The most distinctive residue of the site considered here was a tryptophan, carried on a strand of a bacterial divalent cation tolerance protein and flanked in the fold by acidic and aromatic side chains. The binder set against it was a nanobody of 121 residues. Structures and outcomes alike were computed, not measured, so experiments might have shown something different.

Target sequence: MNIIVYTTCPNEEVARTISHKVVTERLAACVHRHQAGTSVYEWEGRVEEDSEILLMIKTKEKLYEPLEAAILEAHPYDVPEIIAVSIDNGLAAYLRWIDHLD

Starting nanobody: QVQLVESGGGLVQAGGSLRLSCAASGYPSSSKTIGWFRQAPGKEREGVAAMNWIPGFTLYADSVKGRFTISRDKGKNTVYLQMDSLKPEDTATYYCAAARRFRSNLEIEQWGQGTQVTVSS

In silico complex, binder last:
Amino acid sequence: MNIIVYTTCPNEEVARTISHKVVTERLAACVHRHQAGTSVYEWEGRVEEDSEILLMIKTKEKLYEPLEAAILEAHPYDVPEIIAVSIDNGLAAYLRWIDHLD
Amino acid sequence: QVQLVESGGGLVQAGGSLRLSCAASGYPSSSKTIGWFRQAPGKEREGVAAMNWIPGFTLYADSVKGRFTISRDKGKNTVYLQMDSLKPEDTATYYCAAARRFRSNLEIEQWGQGTQVTVSS
């Protein structure tokens, strides 16, 4: 099964580092790095905003755990956003290309 | 359980320098982040500087940028706060803390006991 893993980074340097690490280590087929956006959340009774960079990571389900570990190793947050969603449908050739990770 | 011990506080004239140390001992914390905080009498405790194990990642309060530098010993559980160009407004009890970072926020897991810094005019 193929998945998309999302993580948000505090700046370009962290985003670039994680993107290159996970592709170089063959833990992800592709990472699309978004331009900086705004994350809105509650912290201790207050609504806060942070500028963050979203990474959209395409990989195989069986690689989730080592991918998560690699992100955690390079991520400056102790509790970063790392979430996965299943790819239900896609272009067969593209999904097969993701499957070449091994 | 980790114990955090600060040292290096004292009395110094304005414009002077001090170097604070925070030594961690006992059961190691799982936290990636060590921070320095300070509290002046009658004021709330505020963050001063923080760093983690990821190279090149440090945080500073606006009021200390360019004057204070956080660093750590390679291979040791000691974090330093180099304080240069000290001002009377920097007078406070300084605390070391082990913390978990959630975006731009810190959740404190363990406080040190504090060391006093007094800057005379």

Residues were numbered sequentially along each chain, not by an antibody scheme. The tryptophan was Trp43 of the target. Around it lay Tyr41, Glu48, Asp50 and Glu52, also on strands, while a loop running from His75 to Val79 formed a second surface, next to the helical residues Val14, Leu72, Glu73 and Ala74. In the starting model the binder's third loop (CDR3) covered the strands: Phe102 lay against Trp43 and Val79, Asn105 hydrogen-bonded to Tyr41 and Glu48, and Arg103 formed salt bridges with Glu52 and Glu81. Lys32 in CDR1 and Asn52 in CDR2 reached the target's loop. Each candidate below is compared with the parent sequence, meaning the best design up to that point.

The first candidate carried two CDR3 mutations, Ala99 to Arg and Arg101 to Tyr. Ala99 had only grazed the target's Asp78. Arg101 had lain against Tyr77, and its backbone had hydrogen-bonded to Asp78. Together the mutations were predicted to weaken binding, and the parent sequence stood. The model gave no placement reliable enough for new contacts to be read. A long, charged side chain in place of a small alanine may have disturbed the loop, though the pair cannot be separated.

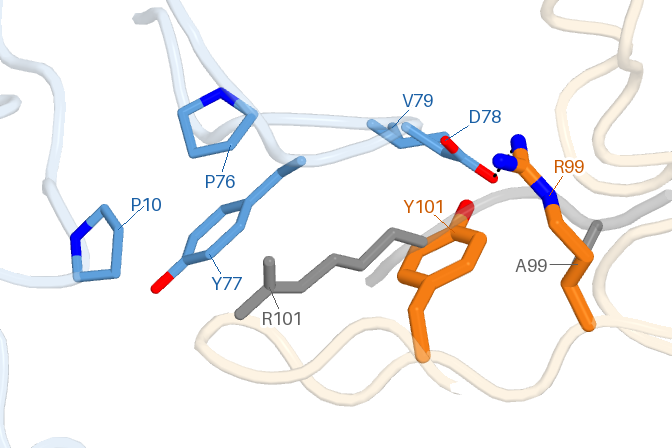
Arg101 to Tyr and Ala99 to Arg near the target's Pro76, Tyr77 and Asp78, with the old side chains in gray, the new ones in orange and the target's residues in blue. The close-ups each come from a single predicted structure, whose polar contacts are dashed; the text goes by what most predictions agree on, which may be fewer bonds.

The second candidate combined Arg101 to Pro, Arg103 to His, Asn105 to Lys and Leu106 to Ile. Arg101 had the contacts just described. Arg103 touched Tyr41, Glu52 and Tyr77 besides its two salt bridges, Asn105 bonded to Tyr41 and Glu48 and rested on Trp43, and Leu106 had no steady contact. This set, too, was predicted to weaken binding, so it was not carried forward. No trustworthy new contacts emerged. Histidine is often uncharged, and so would probably have been a poorer partner than arginine for Glu52 and Glu81.

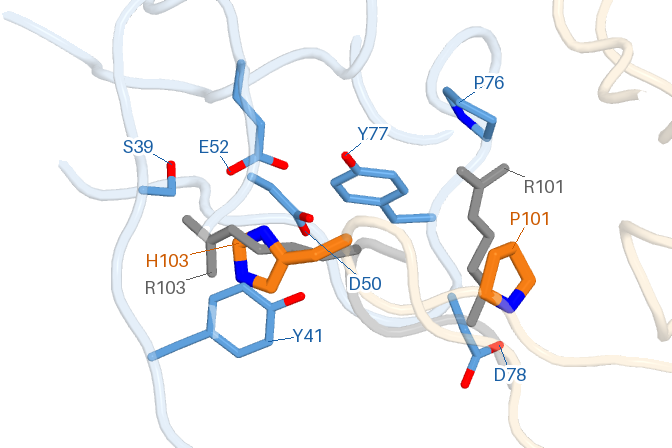
Arg103 to His and Arg101 to Pro beside the target's Tyr41, Glu52, Tyr77 and Asp78.

Attention then passed to CDR2, with Pro55 to Asn and Phe57 to Tyr. Pro55 had made no steady contact, whereas Phe57 had lain against the target's Pro10 and Pro76. This candidate was predicted to strengthen binding by a large margin and became the parent sequence. The side chain of Asn55 hydrogen-bonded to the backbone of Glu73 and His75, and Tyr57 now rested on Val14 and Pro76. Arg101 also gained contact with Pro76, while Lys32 lost its bond to His75 and Ile54 its contact with Ala74. A polar asparagine can form hydrogen bonds that a proline side chain cannot, which probably helped, but the share due to Tyr57 is unknown.

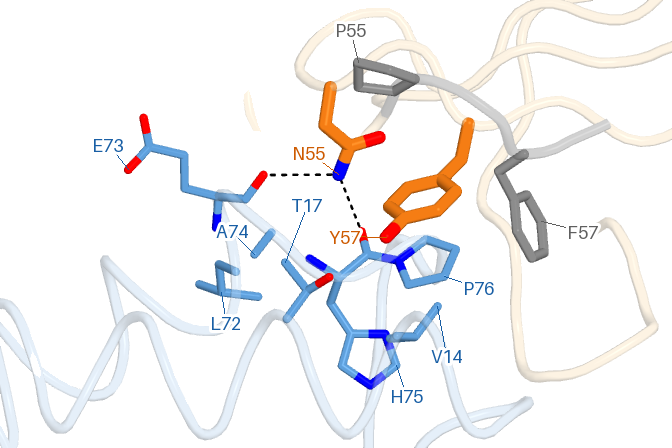
Phe57 to Tyr and Pro55 to Asn near the target's Val14, Glu73, His75 and Pro76.

Next came Lys32 to Arg, Tyr57 to Phe, Ala99 to Val and Glu107 to Lys. Lys32 had bonded through its side chain to the backbone of Leu72, and through its own backbone to Asp78, which it also touched. Tyr57 rested on Val14 and Pro76, Ala99 grazed Asp78, and Glu107 lay against Trp43. The candidate was predicted to weaken binding, and all four mutations were dropped. Phe57, Val99 and Lys107 kept the contacts of their predecessors, but Arg32 merely brushed Asp78, and the unchanged Arg100 lost its contact there. The thinner polar contact around Asp78 may explain the result.

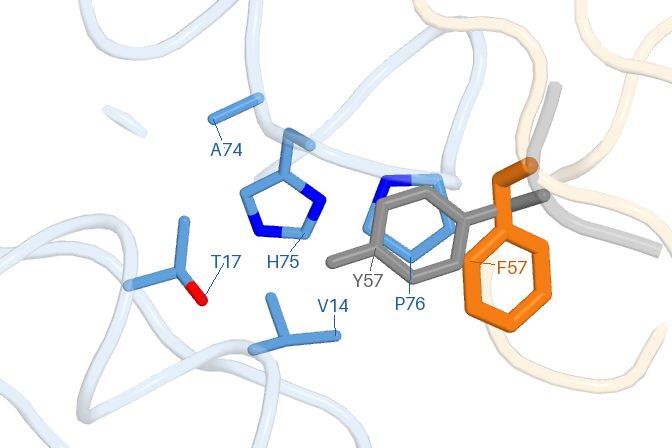
Tyr57 to Phe beside the target's Val14, Thr17, Ala74 and Pro76.

Lys32 to Arg appeared again in the following candidate, now with Ser30 to Gly, Trp53 to Thr and Ile54 to Val. Ser30 had grazed Asp78, Ile54 had grazed Glu73, and Trp53 had no steady contact. This time the set was predicted to strengthen binding, and it became the parent sequence. Arg32 hydrogen-bonded to the backbone of Leu72, His75 and Tyr77, kept its backbone bond to Asp78 and formed a salt bridge with that residue; the other three positions behaved as before. Arginine's charge and several hydrogen-bonding groups suit this loop, yet its poorer showing in the previous candidate suggests that its surroundings mattered as well.

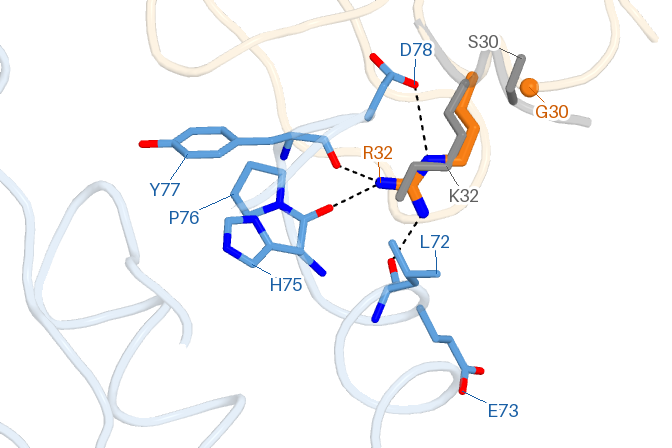
Lys32 to Arg and Ser30 to Gly near the target's Leu72, His75, Tyr77 and Asp78.

Four mutations toward the strands and the edge of the loop followed: Arg100 to Leu, Phe102 to Trp, Asn105 to His and Glu109 to Leu. Arg100 had touched Asp78 and Val79, Phe102 had covered Trp43 and Val79, Asn105 had bonded to Tyr41 and Glu48 while resting on Trp43, and Glu109 had no steady contact. The candidate was predicted to strengthen binding and was taken as the parent sequence. Leu100 and Trp102 touched the same residues as before. His105 kept the bond to Tyr41 and lay against Tyr41, Trp43 and Glu48, but Arg103 lost its salt bridge with Glu81 and Glu107 its contact with Trp43. Larger aromatic surfaces near Trp43 may have outweighed these losses, though the contacts alone do not settle it.

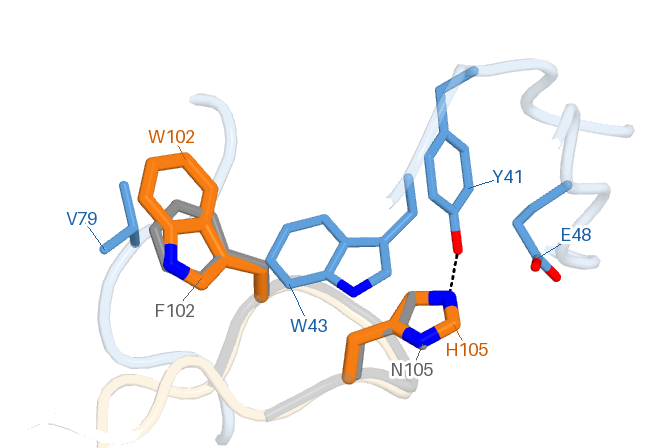
Asn105 to His and Phe102 to Trp around the target's Tyr41, Trp43, Glu48 and Val79.

The next candidate changed Leu100 to Gly, Arg101 to His, Arg103 to Ser and Leu106 to Pro. Leu100 touched Asp78 and Val79; Arg101 lay on Pro76 and Tyr77, with backbone bonds to Asp78 and Val79; Arg103 touched Tyr41, Asp50 and Tyr77 and held Glu52 in a salt bridge; Leu106 only grazed Trp43. The set was predicted to weaken binding severely and was discarded. The binder's placement became too uncertain to interpret. Serine carries no charge to pair with Glu52, one plausible contribution among four.

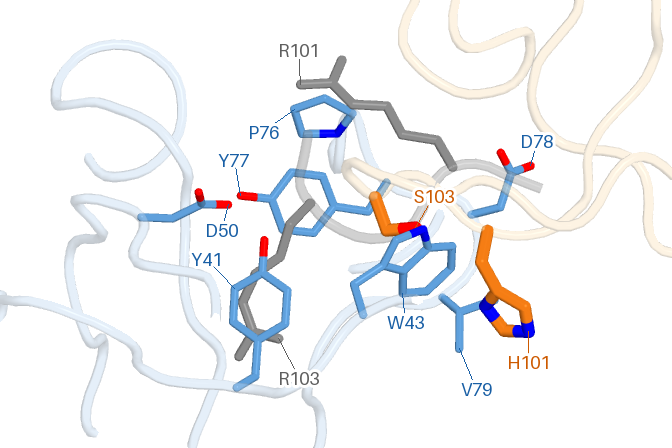
Arg101 to His and Arg103 to Ser, laid onto the earlier design's pose, near the target's Tyr41, Asp50, Tyr77 and Asp78.

Thr53 to Ser, Tyr57 to Arg, Trp102 to Phe and Arg103 to Gly were then combined. Thr53 had no steady contact, Tyr57 rested on Val14 and Pro76, Trp102 covered Trp43 and Val79, and Arg103 had its cluster around Glu52. Binding was predicted to weaken greatly, leaving the parent sequence in place. Again the new contacts could not be read with confidence. A charged arginine at 57 would probably suit the nonpolar Val14 and Pro76 less well than tyrosine's ring.

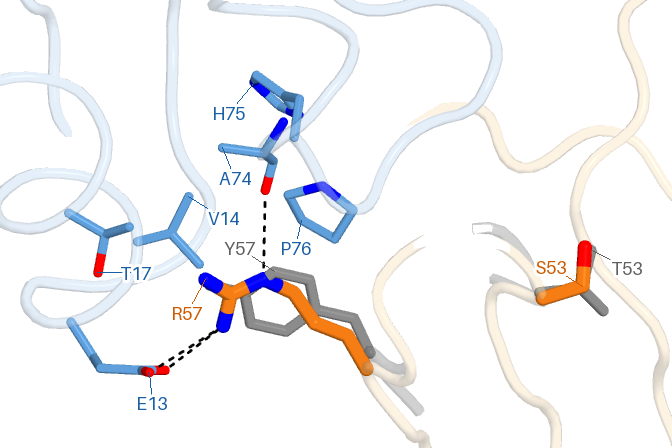
Tyr57 to Arg and Thr53 to Ser beside the target's Val14, Thr17, Ala74 and Pro76.

Another candidate brought Arg32 to His, Thr33 to Arg, His105 to Tyr and Leu106 to Gly. Arg32 held the backbone of Leu72, His75 and Tyr77 and the charge of Asp78, to which Thr33 also hydrogen-bonded. His105 bonded to Tyr41 and lay over Trp43, while Leu106 grazed that tryptophan. A large loss of binding was predicted, and none of the four was kept. The model offered no dependable arrangement. Histidine's weaker tendency to carry a positive charge may have cost the pairing with Asp78.

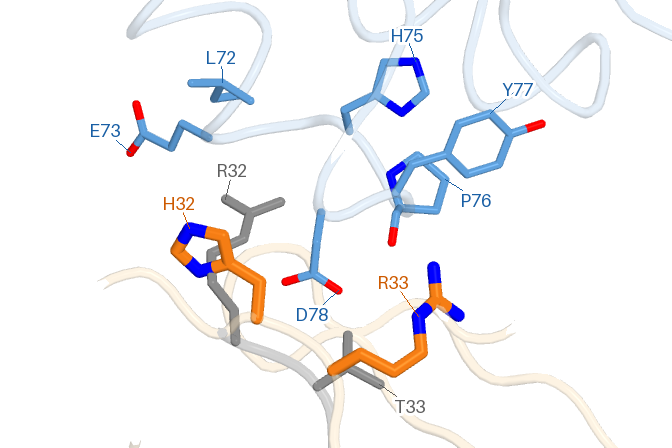
Arg32 to His and Thr33 to Arg, laid onto the earlier design's pose, near the target's Leu72, His75, Tyr77 and Asp78.

A smaller set followed, Tyr57 to Thr with Arg103 to Asp. The tyrosine lay against Val14 and Pro76, and the arginine touched Tyr41, Asp50 and Tyr77 and paired with Glu52. The two mutations were predicted to weaken binding by a wide margin, so the parent sequence was retained. New contacts remained unresolved. Aspartate would have set a negative charge among the target's own acids, where repulsion is likely, although the loss of the aromatic ring at 57 could have contributed.

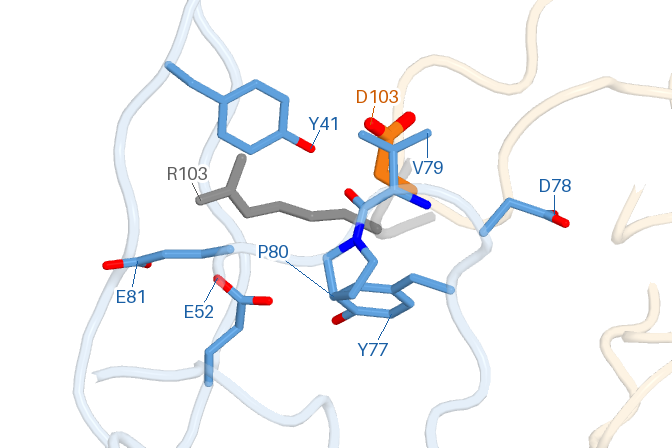
Arg103 to Asp, laid onto the earlier design's pose, near the target's Tyr41, Glu52, Tyr77 and Glu81.

Thr33 to Asn and His105 to Glu formed the next pair. Thr33 hydrogen-bonded to Asp78; His105 bonded to Tyr41 and rested on Tyr41, Trp43 and Glu48. The candidate was predicted to weaken binding strongly and was not carried forward. Its contacts, too, were beyond confident reading. Glutamate at 105 would have faced the like charge of Glu48, a likely but unproven cause.

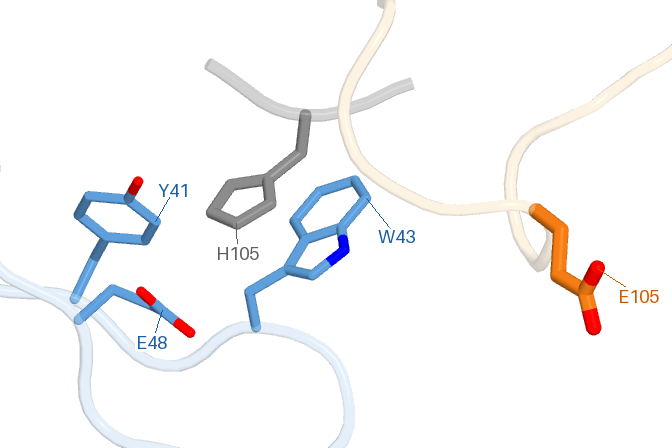
His105 to Glu, laid onto the earlier design's pose, beside the target's Tyr41, Trp43 and Glu48.

The following candidate joined Asn52 to Arg, Arg101 to Pro, Trp102 to Met and Glu107 to Gln. The side chain of Asn52 bonded to the backbone of His75 and Pro76, Arg101 bonded through its backbone to Asp78 and Val79, Trp102 covered Trp43 and Val79, and Glu107 had no steady contact. Binding was predicted to weaken greatly, and the parent sequence stayed. No reliable contacts replaced the old ones. Proline restricts the backbone, a probable handicap at a position whose backbone held the target's loop.

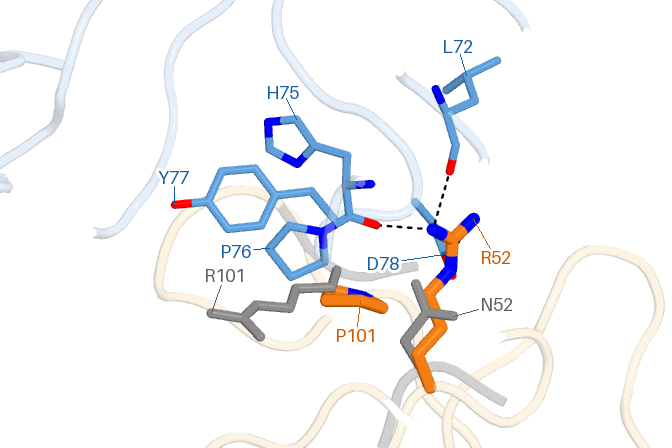
Asn52 to Arg and Arg101 to Pro near the target's His75, Pro76, Tyr77 and Asp78.

Next to be tested were Arg32 to Lys, Thr33 to Met, Arg101 to Ser and Trp102 to Phe. They touched, in turn, the loop backbone and Asp78, Asp78 alone, the stretch from Pro76 to Val79, and Trp43 with Val79. The outcome was a large predicted weakening, and all four were rejected. The pose was again too doubtful to describe. Lys32 and Phe102 had both served in earlier parent sequences, so suspicion falls more on Met33, which cannot hydrogen-bond as threonine does, or on Ser101.

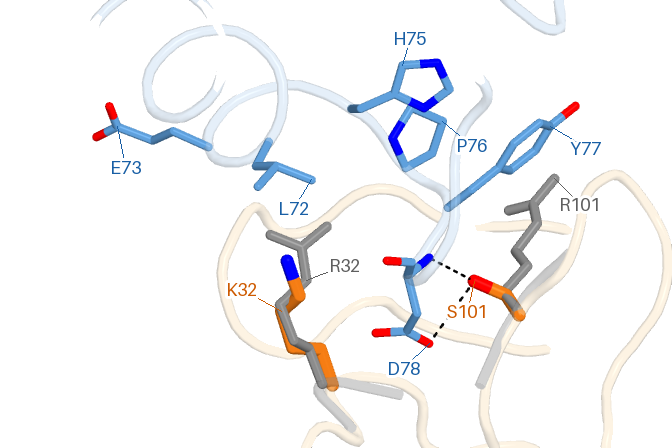
Arg101 to Ser and Arg32 to Lys beside the target's Leu72, His75, Tyr77 and Asp78.

Ser31 to Glu, Asn52 to Trp, Leu100 to Ile and Arg103 to Lys came together in another candidate. Ser31 grazed Asp78, Asn52 bonded to the backbone of His75 and Pro76, Leu100 touched Asp78 and Val79, and Arg103 paired with Glu52 among its other contacts. This combination was predicted to weaken binding severely and went no further. Its contacts could not be trusted. Lysine preserved the positive charge at 103, so a simple loss of charge there is not the explanation; glutamate near Asp78 may have been repelled.

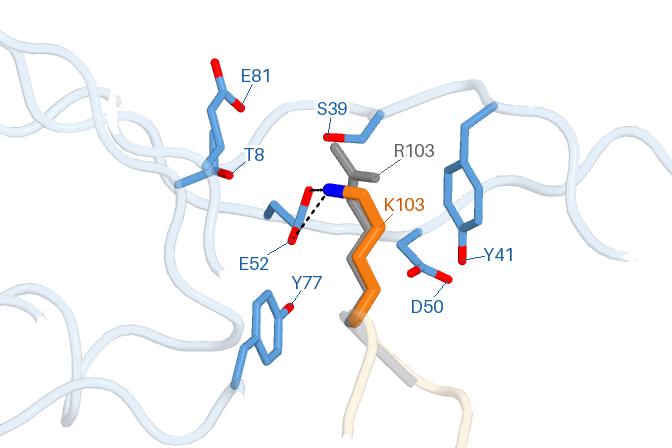
Arg103 to Lys near the target's Tyr41, Asp50, Glu52 and Tyr77.

Leu100 to Asn, Trp102 to Leu, Arg103 to Val and His105 to Tyr altered four CDR3 contacts at once: those with Asp78 and Val79, with Trp43 and Val79, with the Glu52 cluster, and with Tyr41, Trp43 and Glu48. A steep loss of binding was predicted, and the parent sequence was unchanged. Nothing firm could be said of the new interface. Valine is uncharged and could not have kept the salt bridge to Glu52, but the other three changes may have mattered equally.

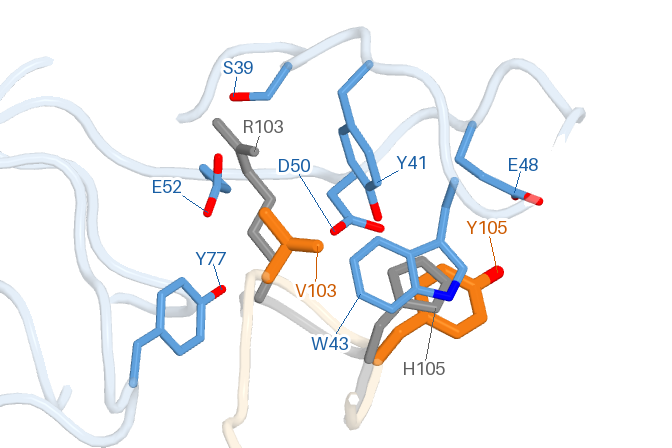
Arg103 to Val and His105 to Tyr around the target's Tyr41, Trp43, Glu48 and Glu52.

The next set was Ser29 to Asp, Thr53 to Trp, Trp102 to Phe and Arg103 to Gly. Ser29 and Thr53 had no steady contact, Trp102 lay on Trp43 and Val79, and Arg103 served Tyr41, Asp50, Glu52 and Tyr77. Binding was predicted to weaken greatly, and the mutations were set aside. Here the contacts could be read. Asp29 and Trp53 still made none of note, and Phe102 kept both of its partners, but Gly103 merely brushed Tyr77. Glycine has no side chain to replace arginine's, so the contacts point to position 103 without proving it.

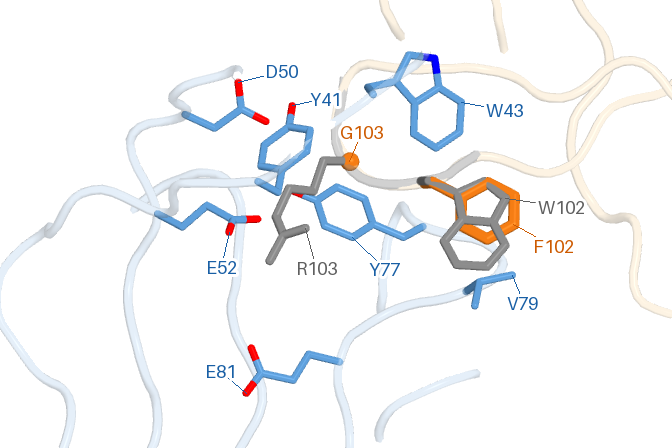
Arg103 to Gly and Trp102 to Phe near the target's Tyr41, Trp43, Glu52 and Tyr77.

Thr33 to Ile, Asn52 to Thr, Leu100 to Ile and His105 to Asn followed. The old residues had, respectively, bonded to Asp78, bonded to the backbone of His75 and Pro76, touched Asp78 and Val79, and bonded to Tyr41 while covering Trp43. The candidate was predicted to weaken binding by a large margin and was not adopted. Asn105 bonded to both Tyr41 and Glu48, Arg103 regained a salt bridge with Glu81, and Ser104 bonded to Tyr41. Against that, Ile33 and Thr52 only grazed the loop, and Ile100 lost Val79. The missing hydrogen bonds at 33 and 52 may have outweighed the gains.

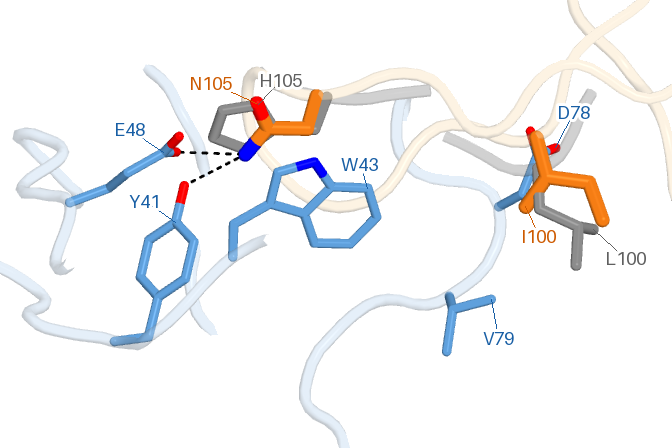
His105 to Asn and Leu100 to Ile beside the target's Tyr41, Trp43, Glu48 and Asp78.

His105 to Asn returned in a candidate with Arg32 to Tyr, Asn52 to Phe and Tyr57 to Phe. Besides His105's contacts with the strands, the old residues supplied the side-chain bonds to the loop backbone, the salt bridge to Asp78 and the cover over Val14 and Pro76. Binding was predicted to weaken greatly, and the parent sequence held. Tyr32 kept only its backbone bond to Asp78, Phe52 lay on Pro76 and Tyr77 without hydrogen bonds, and Phe57 just grazed Ala74. Asn105 again reached Tyr41, Trp43 and Glu48, and Ser31 and Thr33 gained bonds to Asp78, but Arg101 lost Pro76 and Tyr77. Aromatic bulk probably could not replace the lost charge and polar groups.

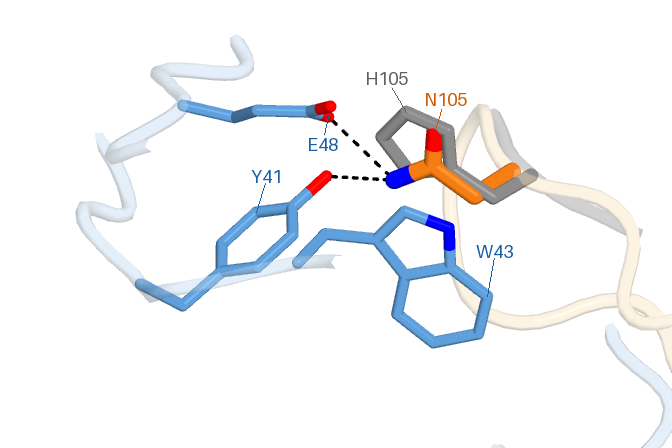
His105 to Asn near the target's Tyr41, Trp43 and Glu48.

Leu100 to Ile, Arg103 to Leu, Ser104 to Ala and Glu107 to Asp made up a further candidate. Leu100 touched Asp78 and Val79, Arg103 held Glu52 and its neighbors, Ser104 hydrogen-bonded to Asp50, and Glu107 had no steady contact. The set was predicted to weaken binding severely and was not retained. Leu103 still touched Tyr41 and Tyr77 but lost Asp50 and the salt bridge, Ala104 only grazed Asp50, and Ile100 brushed its former partners. Arg32 and Asn52 also lost some of their bonds to the loop backbone. Replacing charged and polar side chains with nonpolar ones beside Asp50 and Glu52 is the likeliest reason.

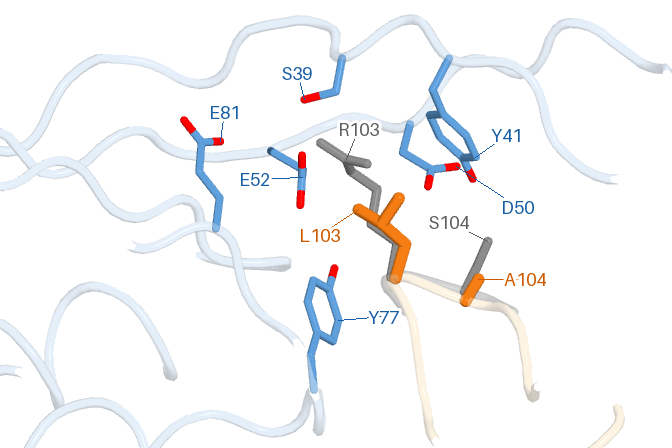
Arg103 to Leu and Ser104 to Ala beside the target's Tyr41, Asp50, Glu52 and Tyr77.

The overall best was therefore the candidate that introduced Leu100, Trp102, His105 and Leu109 on top of Gly30, Arg32, Thr53, Val54, Asn55 and Tyr57. It was predicted to bind far more strongly than the starting nanobody, with moderate confidence in its modelled interface.

Final nanobody: QVQLVESGGGLVQAGGSLRLSCAASGYPSGSRTIGWFRQAPGKEREGVAAMNTVNGYTLYADSVKGRFTISRDKGKNTVYLQMDSLKPEDTATYYCAAALRWRSHLEILQWGQGTQVTVSS

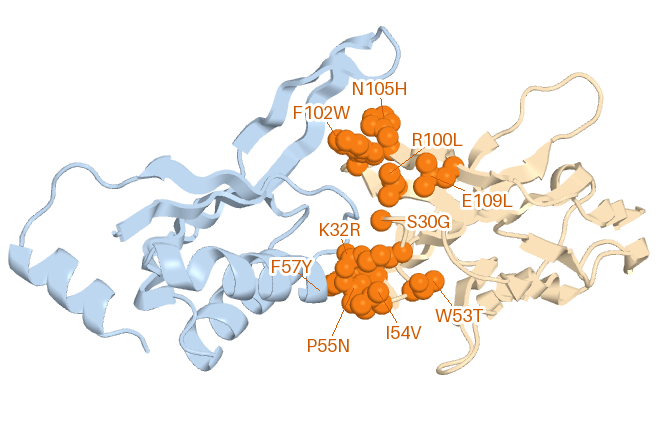
The whole final complex, with the target in pale blue, the binder in pale orange and the side chains that differ from the start shown as orange spheres.

Taken together, the predictions favored a binder that met two surfaces of this target in different ways. On the acidic strands, they favored arginine at 103, facing Glu52, with serine at 104 bonding to Asp50. Histidine, serine, glycine, aspartate, lysine, valine and leucine at 103 all occurred in weaker candidates, but always with other mutations. Near Trp43 an aromatic residue at 102 was favored; tryptophan was in the best design, yet phenylalanine made the same contacts, so its advantage is unproven. Position 105 called for a side chain able to bond to Tyr41, as histidine and asparagine both did, while glutamate, lysine and tyrosine appeared only in weaker candidates.

At the loop from His75 to Val79, the predictions favored a positive charge at 32, with arginine making the fuller contacts in the best design, threonine at 33, and asparagine at 52 and 55 to bond to the target's backbone. Arginine at 101 was best left alone, since its backbone also held the loop. An aromatic residue at 57 suited Val14 and Pro76, with tyrosine the safer choice, and leucine at 100 was preferred to glycine, asparagine or isoleucine, although arginine had also worked there in an earlier parent sequence. What to avoid follows from the same pattern: acidic side chains facing Glu48, Glu52 or Asp78, nonpolar replacements where hydrogen bonds held the loop, and proline at 101. Because nearly every lesson rests on mutations made together, each is a predicted preference that single changes would still have to confirm.